# Editing a nanobody against a GntR C-terminal domain

A lone arginine stands among the acidic and nonpolar side chains of a largely helical site on the target, a GntR C-terminal domain-containing protein from Burkholderiales. The binder is a 124-residue nanobody.

Target sequence: MTSPAAYAQSYRFRVLIEPAGILEPTFRLDVNRIRVCREEQQALVDGAVYEVSPAQIFDANTRLHETIASCSGNAFILDSLRRLNRIRRLMEYRKAVDRDQALRRCKEHLTLVDLLLDGQLEQASDFMRVHLRDAAREKQGAARPGERTR

Starting nanobody: QVQLQESGGGLVQAGGSLRLSCAASGRTFIINVMGWFRQAPGKEREFVAAVYKDGITTYYADSVKGRFTISRDNAKNTVFLQMNSLKPEDTAVYYCAGTILLEGVTSEDKYSYWGKGTQVTVSS

A model of the two together, with the target as the first chain:
């Protein structure tokens, strides 16, 4: 069981650890695995994001982020993210998925992967940080006073 | 907007052969893995076979290995299941399915696109 505060904290943790994982001295991209993730994201961007279940979107997105973390060469980074994602799955199990926001995030995943494939690790780390912050704001329904109740 | 349509089901005697087809239409290029599942009366739906977009990478349930062959014609957006040496226990409704996912593809919960099914009956 999780709360809105716990959900926000989960994204704050991801912002701290996932961009840093890209900059680990032992970071080595697994090109074959990241390309598999890219294929799933490309299918989502090409229209599947409007057709598949929320669980399948979460599965593809989580696989991407965990694959990047696995490339850090730091098992604690990967293990911590996996544990967090098991908890996040419960929070994301809700039926209400904004498919247009999901599409935007999937397009960002393609950009992130391309930065990694091009070896631009500092740019990829910065992009990951912004990506995670933007995703957190959208998931929280960054509502102005009076737009909606939390 | 992916639609899947099975054909080729029917009645066949034990030891016989049957070829199922699954025609995909719509945004078929998003489908990374195509598979076949089957459901016998009173049983849960079970995995039969899957083929990746490359047309080469395949998986089979143990119960059909050596007897069934899955193949894929990407130009025609069609997947086939060649079923040889059929047994009465192969009697089931066979469903064609598709997924964008590339892992866990033997589990039906990974598949988003489903056909209506075609009946295969193997008489003894």
């Amino acid at each position: 069981m999780t709360s809105p505060a716990a959900y926000a904290q989960s994204y704050r943790f991801r912002v701290l650890i996932e961009p840093a994982g890209i900059l680990e001295p032992t970071f080595r991209l697994d090109v074959n695995r990241i390309r598999v993730c890219r294929e799933e994201q490309q299918a989502l961007v090409d229209g599947a994001v409007y057709e598949v279940s929320p669980a399948q979107i979460f599965d593809a997105n989580t696989r991407l982020h965990e694959t990047i973390a696995s490339c850090s060469g730091n098992a604690f980074i990967l293990d911590s993210l996996r544990r967090l994602n098991r908890i996040r799955r419960l929070m994301e199990y809700r039926k209400a998925v904004d498919r247009d926001q999901a599409l935007r995030r999937c397009k960002e995943h393609l950009t992130l992967v391309d930065l990694l494939l091009d070896g631009q690790l500092e740019q990829a780390s910065d992009f990951m940080r912004v990506h995670l912050r933007d995703a957190a704001r959208e998931k929280q329904g960054a509502a102005r006073p009076g737009e909606r109740t939390r | 907007q992916v639609q899947l349509q099975e054909s080729g089901g029917g009645l066949v005697q034990a030891g016989g052969s049957l070829r199922l087809s699954c025609a995909a239409s719509g945004r078929t290029f998003i489908i990374n893995v195509m598979g076949w599942f089957r459901q016998a009366p009173g049983k849960e739906r079970e995995f039969v076979a899957a083929v990746y977009k490359d047309g080469i990478t395949t998986y089979y349930a143990d119960s059909v290995k050596g007897r069934f062959t899955i193949s894929r014609d990407n130009a025609k957006n069609t997947v086939f299941l060649q079923m040889n040496s059929l047994k009465p226990e192969d009697t089931a409704v066979y469903y064609c399915a598709g997924t964008i996912l590339l892992e866990g593809v033997t589990s039906e919960d990974k598949y988003s696109y489903w056909g209506k099914g075609t009946q295969v009956t193997v008489s003894s």

Every structure and binding effect here is computed, not measured. Numbering is sequential along each chain, with no antibody scheme, and residues are the binder's unless labelled as the target's. Each mutant is made from and compared with the working design, the best so far.

## K110->Q

K110, in CDR3, forms a salt bridge with target D59 and a backbone hydrogen bond to target Q56. With glutamine here, binding is predicted to be strongly disfavoured, and the edit is dropped. No reliable pose emerges, but the lost charge pairing is a likely cause.

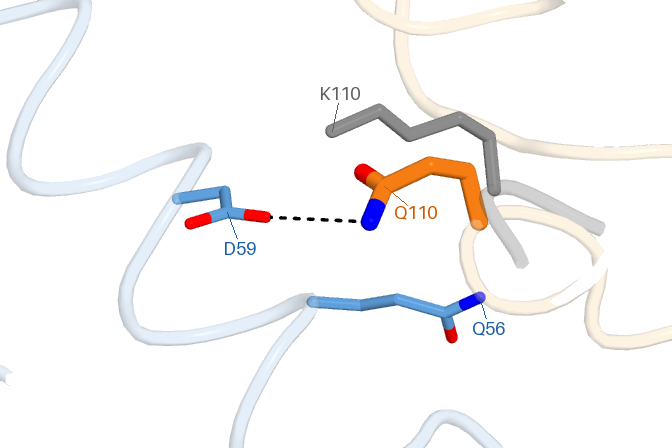
K110->Q beside target Q56 and D59, with the old side chain gray, the new one orange and target residues blue. Dashes in these pictures mark polar contacts in a single prediction; only those that persist from model to model count as bonds in the text.

## I30->H and E103->L

I30, in CDR1, rests against target A43 and A48, while E103, in CDR3, forms a salt bridge with target R63. The mutant is predicted to associate far less readily and is discarded. It cannot be placed with confidence. Either a polar ring against alanines or the missing carboxylate could be responsible.

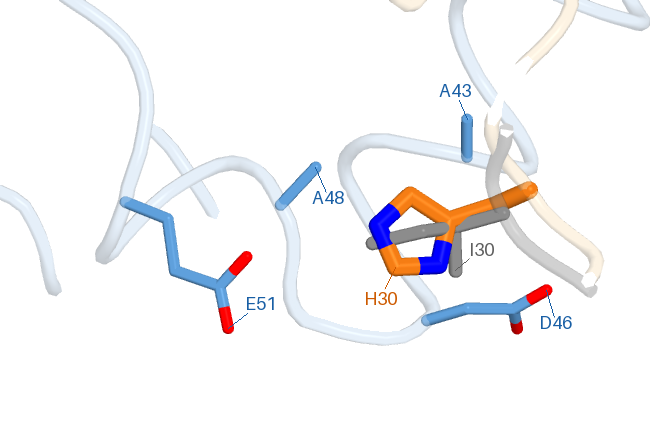
I30->H with target A43, D46, A48 and E51.

## D109->Q

D109, in CDR3, hydrogen-bonds through its backbone to target Q56. On its own, the edit appears neutral in the prediction, so aspartate stays. The bond survives, as suits a main-chain contact, while K110 comes near the like charge of target R63.

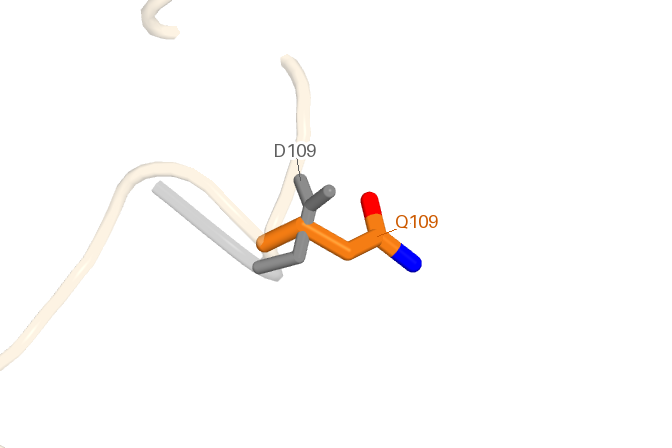
D109->Q, with no target residue close enough to draw.

## I30->L

I30, lying against target A43 and A48, becomes its isomer leucine. The computed verdict is a loss, and isoleucine stays. L30 keeps both contacts and adds target D46, and I100 reaches target V52, so the contacts alone do not explain the decline.

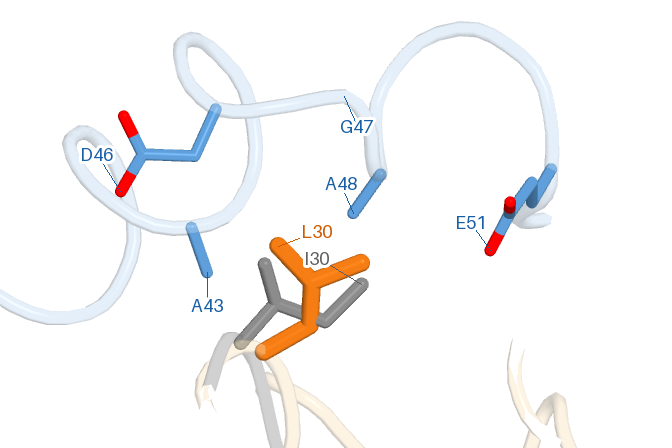
I30->L with target A43, D46, G47, A48 and E51.

## F29->Y and I30->T

In CDR1, F29 leans on target D46, and I30 on target A43 and A48. If both edits are made, the nanobody is expected to bind about equally well, and neither is kept. The old contacts persist, while T30 meets target D46, R27 target G47, I100 target V52 and L101 target D59. Threonine shares isoleucine's beta branch, which may suit position 30 better than leucine's shape, although Y29 could be compensating.

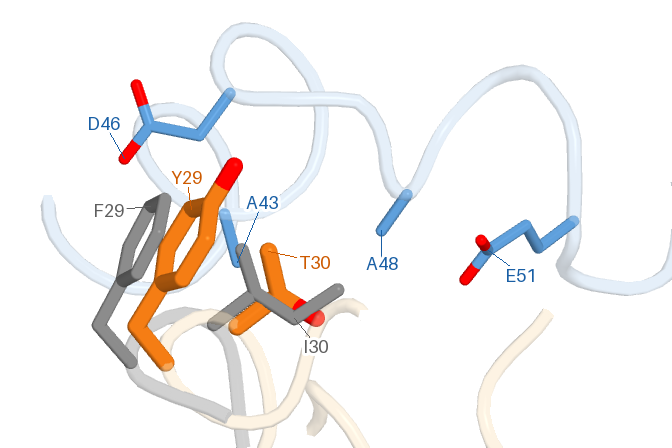
F29->Y and I30->T with target A43, D46, A48 and E51.

## Y111->S and S112->E

In CDR3, Y111 grazes target Q56, while S112 hydrogen-bonds to that glutamine and sits against target V52. The modelled mutant falls far short of the working design and is set aside. It has no dependable pose. Glutamate may be too large and charged beside the valine, or the loop may need its tyrosine.

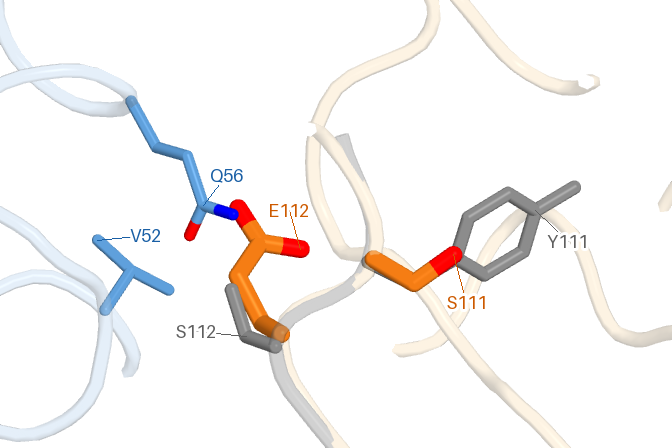
Y111->S and S112->E laid onto the earlier design's pose, with target V52 and Q56.

## F29->N and D109->S

F29 contacts target D46, and the D109 backbone bonds to target Q56. Under these edits, the predicted interaction is favoured, and the mutant becomes the working design. N29 only brushes target D46, S109 keeps the backbone bond, and R27 gains a hydrogen bond to the backbone of target D46. A small polar residue may suit that aspartate better than a ring. Charge removal at 109 is an incomplete explanation, since glutamine there is neutral, and neither edit can be credited alone.

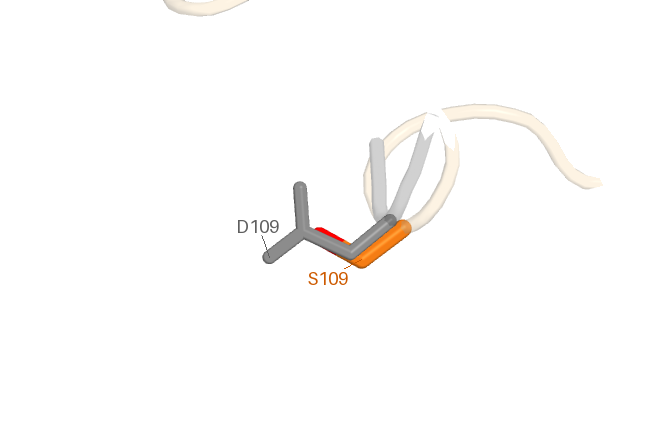
D109->S, with no target residue near enough to show.

## L102->P and Y111->W

L102, in CDR3, lies against target V36 and E40 and makes a backbone hydrogen bond to the latter; Y111 skims target Q56. This mutant is computed to associate much less readily and is rejected. No trustworthy pose is found. Proline lacks an amide hydrogen and may disrupt the backbone bond, though tryptophan's bulk could also interfere.

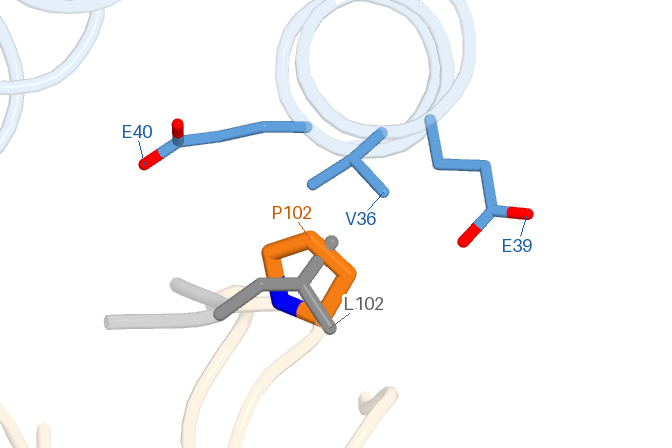
L102->P with target V36, E39 and E40.

## Y52->R

Y52, in CDR2, has no lasting contact with the target. Taken alone, the edit appears to favour predicted binding and is carried forward. R52 just reaches target V36, and N32 gains a hydrogen bond to the backbone of target E39. The benefit may be indirect, through loop adjustment or attraction to an acidic surface.

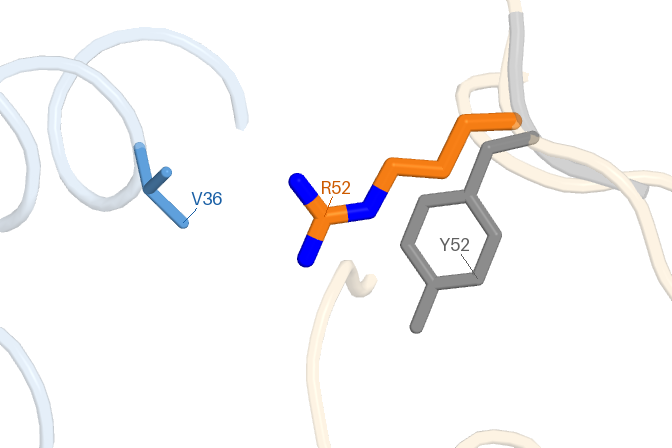
Y52->R with target V36.

## R52->Y and L101->R

R52 lightly touches target V36, and L101, in CDR3, covers target Q56 and A60. The predicted verdict is a large loss, and both edits are dropped. R101 forms a salt bridge with target E40 but presses against the positive target R63. L102 loses its packing with target E40, E103 its packing with target R63, and N32 its hydrogen bond. Repulsion probably compounds the cost of restoring Y52, which again makes no steady contact.

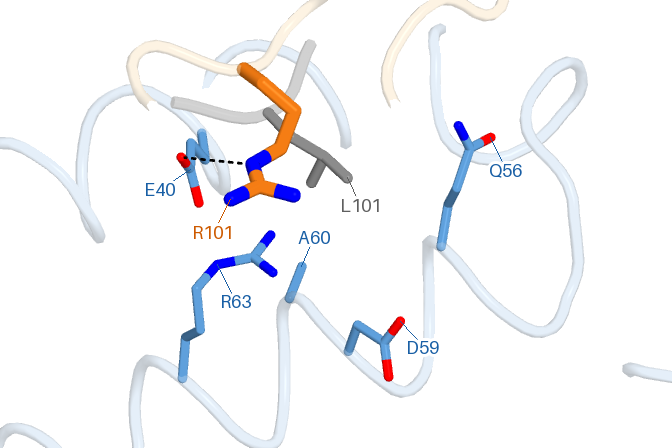
L101->R with target E40, Q56, D59, A60 and R63.

## E103->D and S112->V

E103 pairs with target R63, while S112 touches target V52 and hydrogen-bonds to target Q56. If both change, the nanobody is expected to bind far worse, so the working design stands. The pose is uncertain, but aspartate's shorter reach and valine's lack of a hydroxyl are both plausible causes.

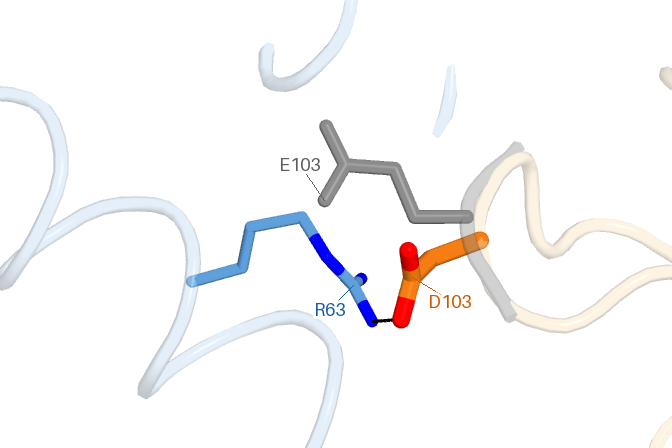
E103->D with target R63.

## S109->T and Y111->H

S109 makes a backbone bond to target Q56, which Y111 scarcely touches. The mutant underperforms in the calculation and is not kept. Both new residues bond to target Q56 through their backbones, leaving the loss unexplained by contacts.

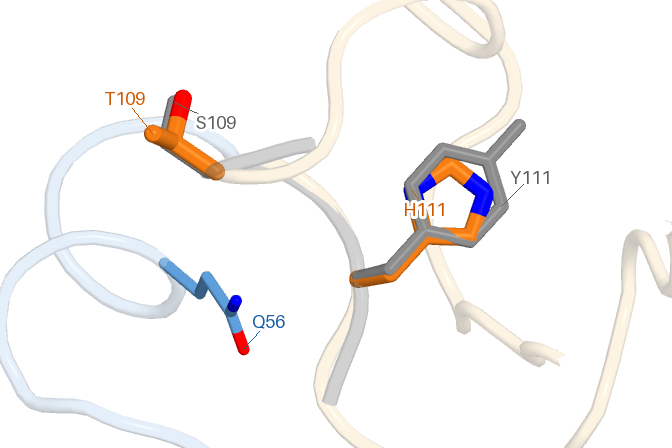
S109->T and Y111->H with target Q56.

## R27->Q and L102->I

R27, in CDR1, forms a salt bridge with target E51, and L102 lies across target V36, E39 and E40. With these edits, modelled binding is disfavoured, and neither is retained. I102 preserves leucine's contacts, whereas Q27 trades the salt bridge for a hydrogen bond to the backbone of target D46, a residue I30 stops touching. The lost charge pair is the more visible suspect.

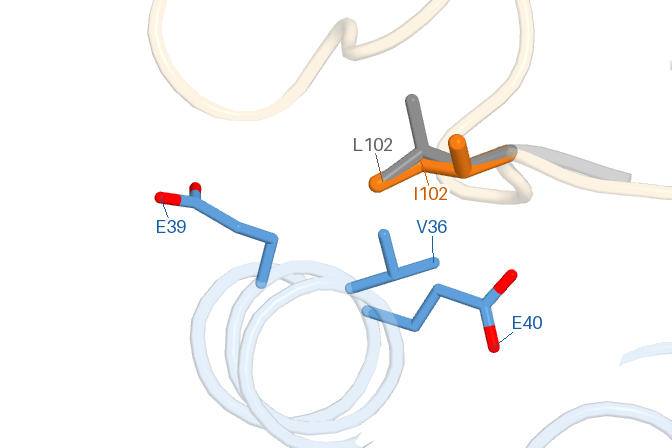
L102->I with target V36, E39 and E40.

## N29->S and Y111->R

N29 makes glancing contact with target D46, as Y111 does with target Q56. The mutant is predicted to associate far less readily and is discarded. S29 has no stable contact, and R111 gains a backbone bond to target Q56 as S109 loses its own. CDR3 may have shifted, though these modest changes hardly explain so large a loss.

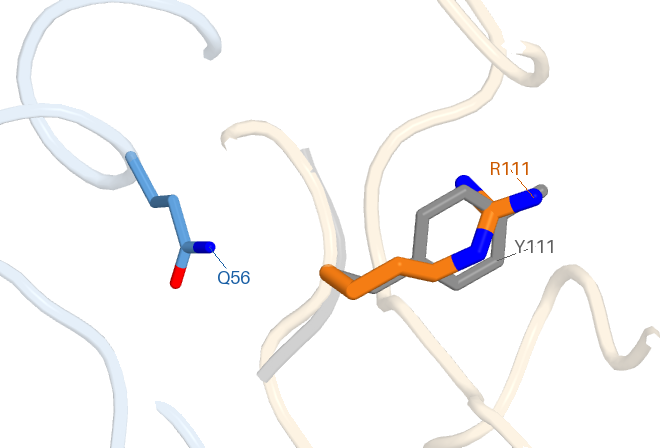
Y111->R with target Q56.

## I100->F and L102->F

In CDR3, I100 touches target A43 and L44, and L102 spans target V36, E39 and E40. Taken together, the edits appear to favour computed binding, and both enter the working design. F100 keeps isoleucine's contacts and extends to target E40, V52, Q56 and A60, while F102 retains leucine's. K53 gains a salt bridge with target E39, although N32 and K110 lose their hydrogen bonds to the target. Fuller packing by F100 is a reasonable explanation, but its effect is not isolated.

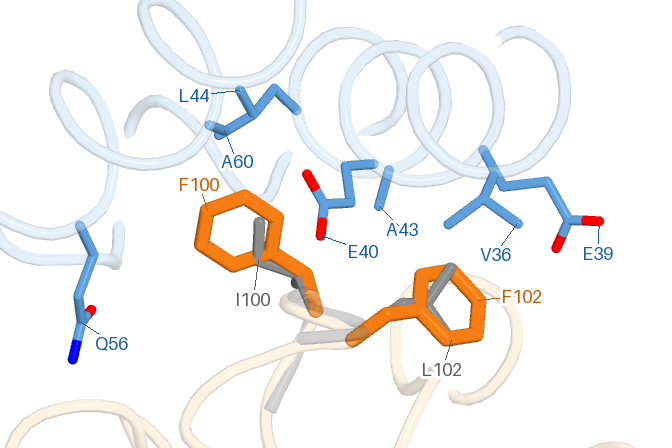
I100->F and L102->F with target V36, E39, E40, A43, L44, Q56 and A60.

## R52->Y and K110->D

R52 now has no persistent target contact, while K110 still pairs with target D59. The modelled verdict is a loss, so both residues stay. Y52 makes no steady contact, and D110 puts a negative charge near target D59. As with K110->Q, losing the salt bridge probably hurts, though the reversion at 52 may contribute.

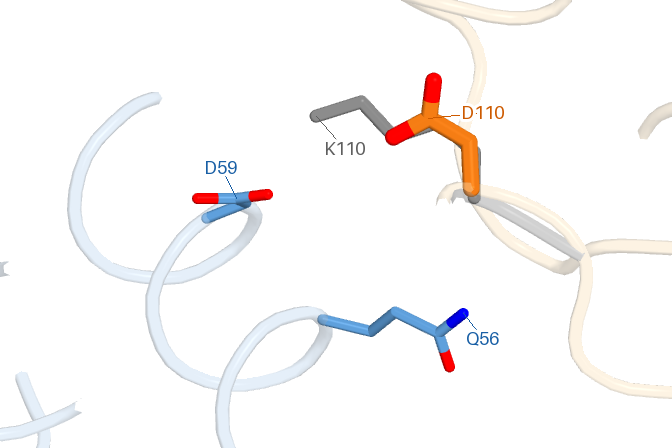
K110->D with target Q56 and D59.

## N32->Y and K53->R

N32, in CDR1, grazes target E39, E40 and A43, and K53, in CDR2, forms a salt bridge with target E39. The mutant is predicted to underperform and is dropped. Y32 lies against target E39 and A43 and bonds to the former's backbone, but R53 finds no steady partner and I30 leaves target D46. The new packing may not repay the lost salt bridge.

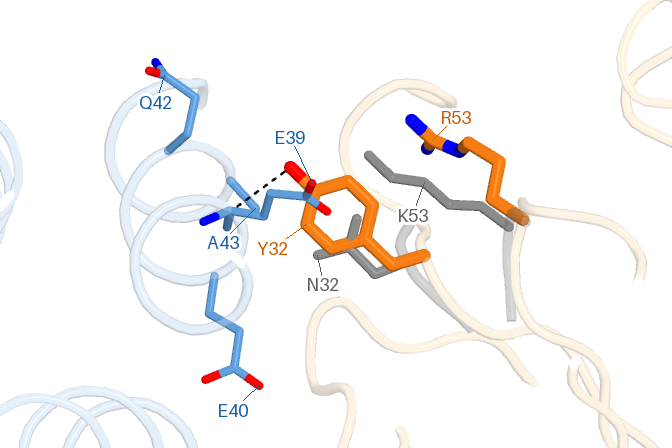
N32->Y and K53->R with target E39, E40, Q42 and A43.

## K53->Y and F100->S

K53 pairs with target E39, and F100 covers the patch around target A43, L44, V52 and A60. Under these edits, predicted binding is heavily disfavoured, and the working design is unchanged. No credible pose results, plausibly because a charge pair and a broad nonpolar contact disappear together.

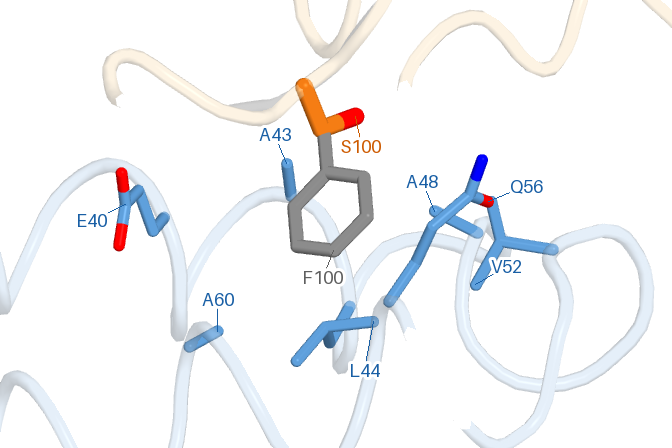
F100->S laid onto the earlier design's pose, with target E40, A43, L44, A48, V52, Q56 and A60.

## The resulting design

The best design combines F29->N, Y52->R, I100->F, L102->F and D109->S. It is predicted to bind far better than the starting nanobody, with a confidently modelled interface.

Final sequence: QVQLQESGGGLVQAGGSLRLSCAASGRTNIINVMGWFRQAPGKEREFVAAVRKDGITTYYADSVKGRFTISRDNAKNTVFLQMNSLKPEDTAVYYCAGTFLFEGVTSESKYSYWGKGTQVTVSS

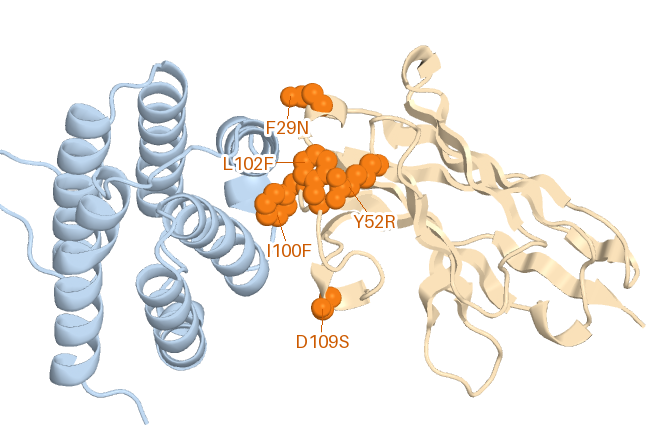
The final complex, with the target pale blue, the binder pale orange and side chains that differ from the start as orange spheres.

## What this target wants

The predictions favour a hydrophobic CDR3 centre: F100 over target A43, L44 and V52, L101 against target Q56 and A60, and F102 along target V36, E39 and E40, with its backbone free to hydrogen-bond.

Around it, they favour complementary charges. R27 pairs with target E51, K53 with target E39 and K110 with target D59, while E103 rests against target R63, though without a salt bridge in the final model. Arginine is also preferred at 52 despite little direct contact. Polar groups complete the interface: N29 hydrogen-bonds to target D46, Y113 to target E51, and S112 and the backbones of S109 and Y111 to target Q56.

Single edits argue against neutralising K110 or putting leucine at 30. Paired edits warn, less specifically, against serine at 100, arginine at 101, proline at 102, and replacing R27, K53, E103, Y111 or S112. Preserving a charge or adding contacts does not by itself secure a better prediction, so side-chain length and shape deserve equal attention.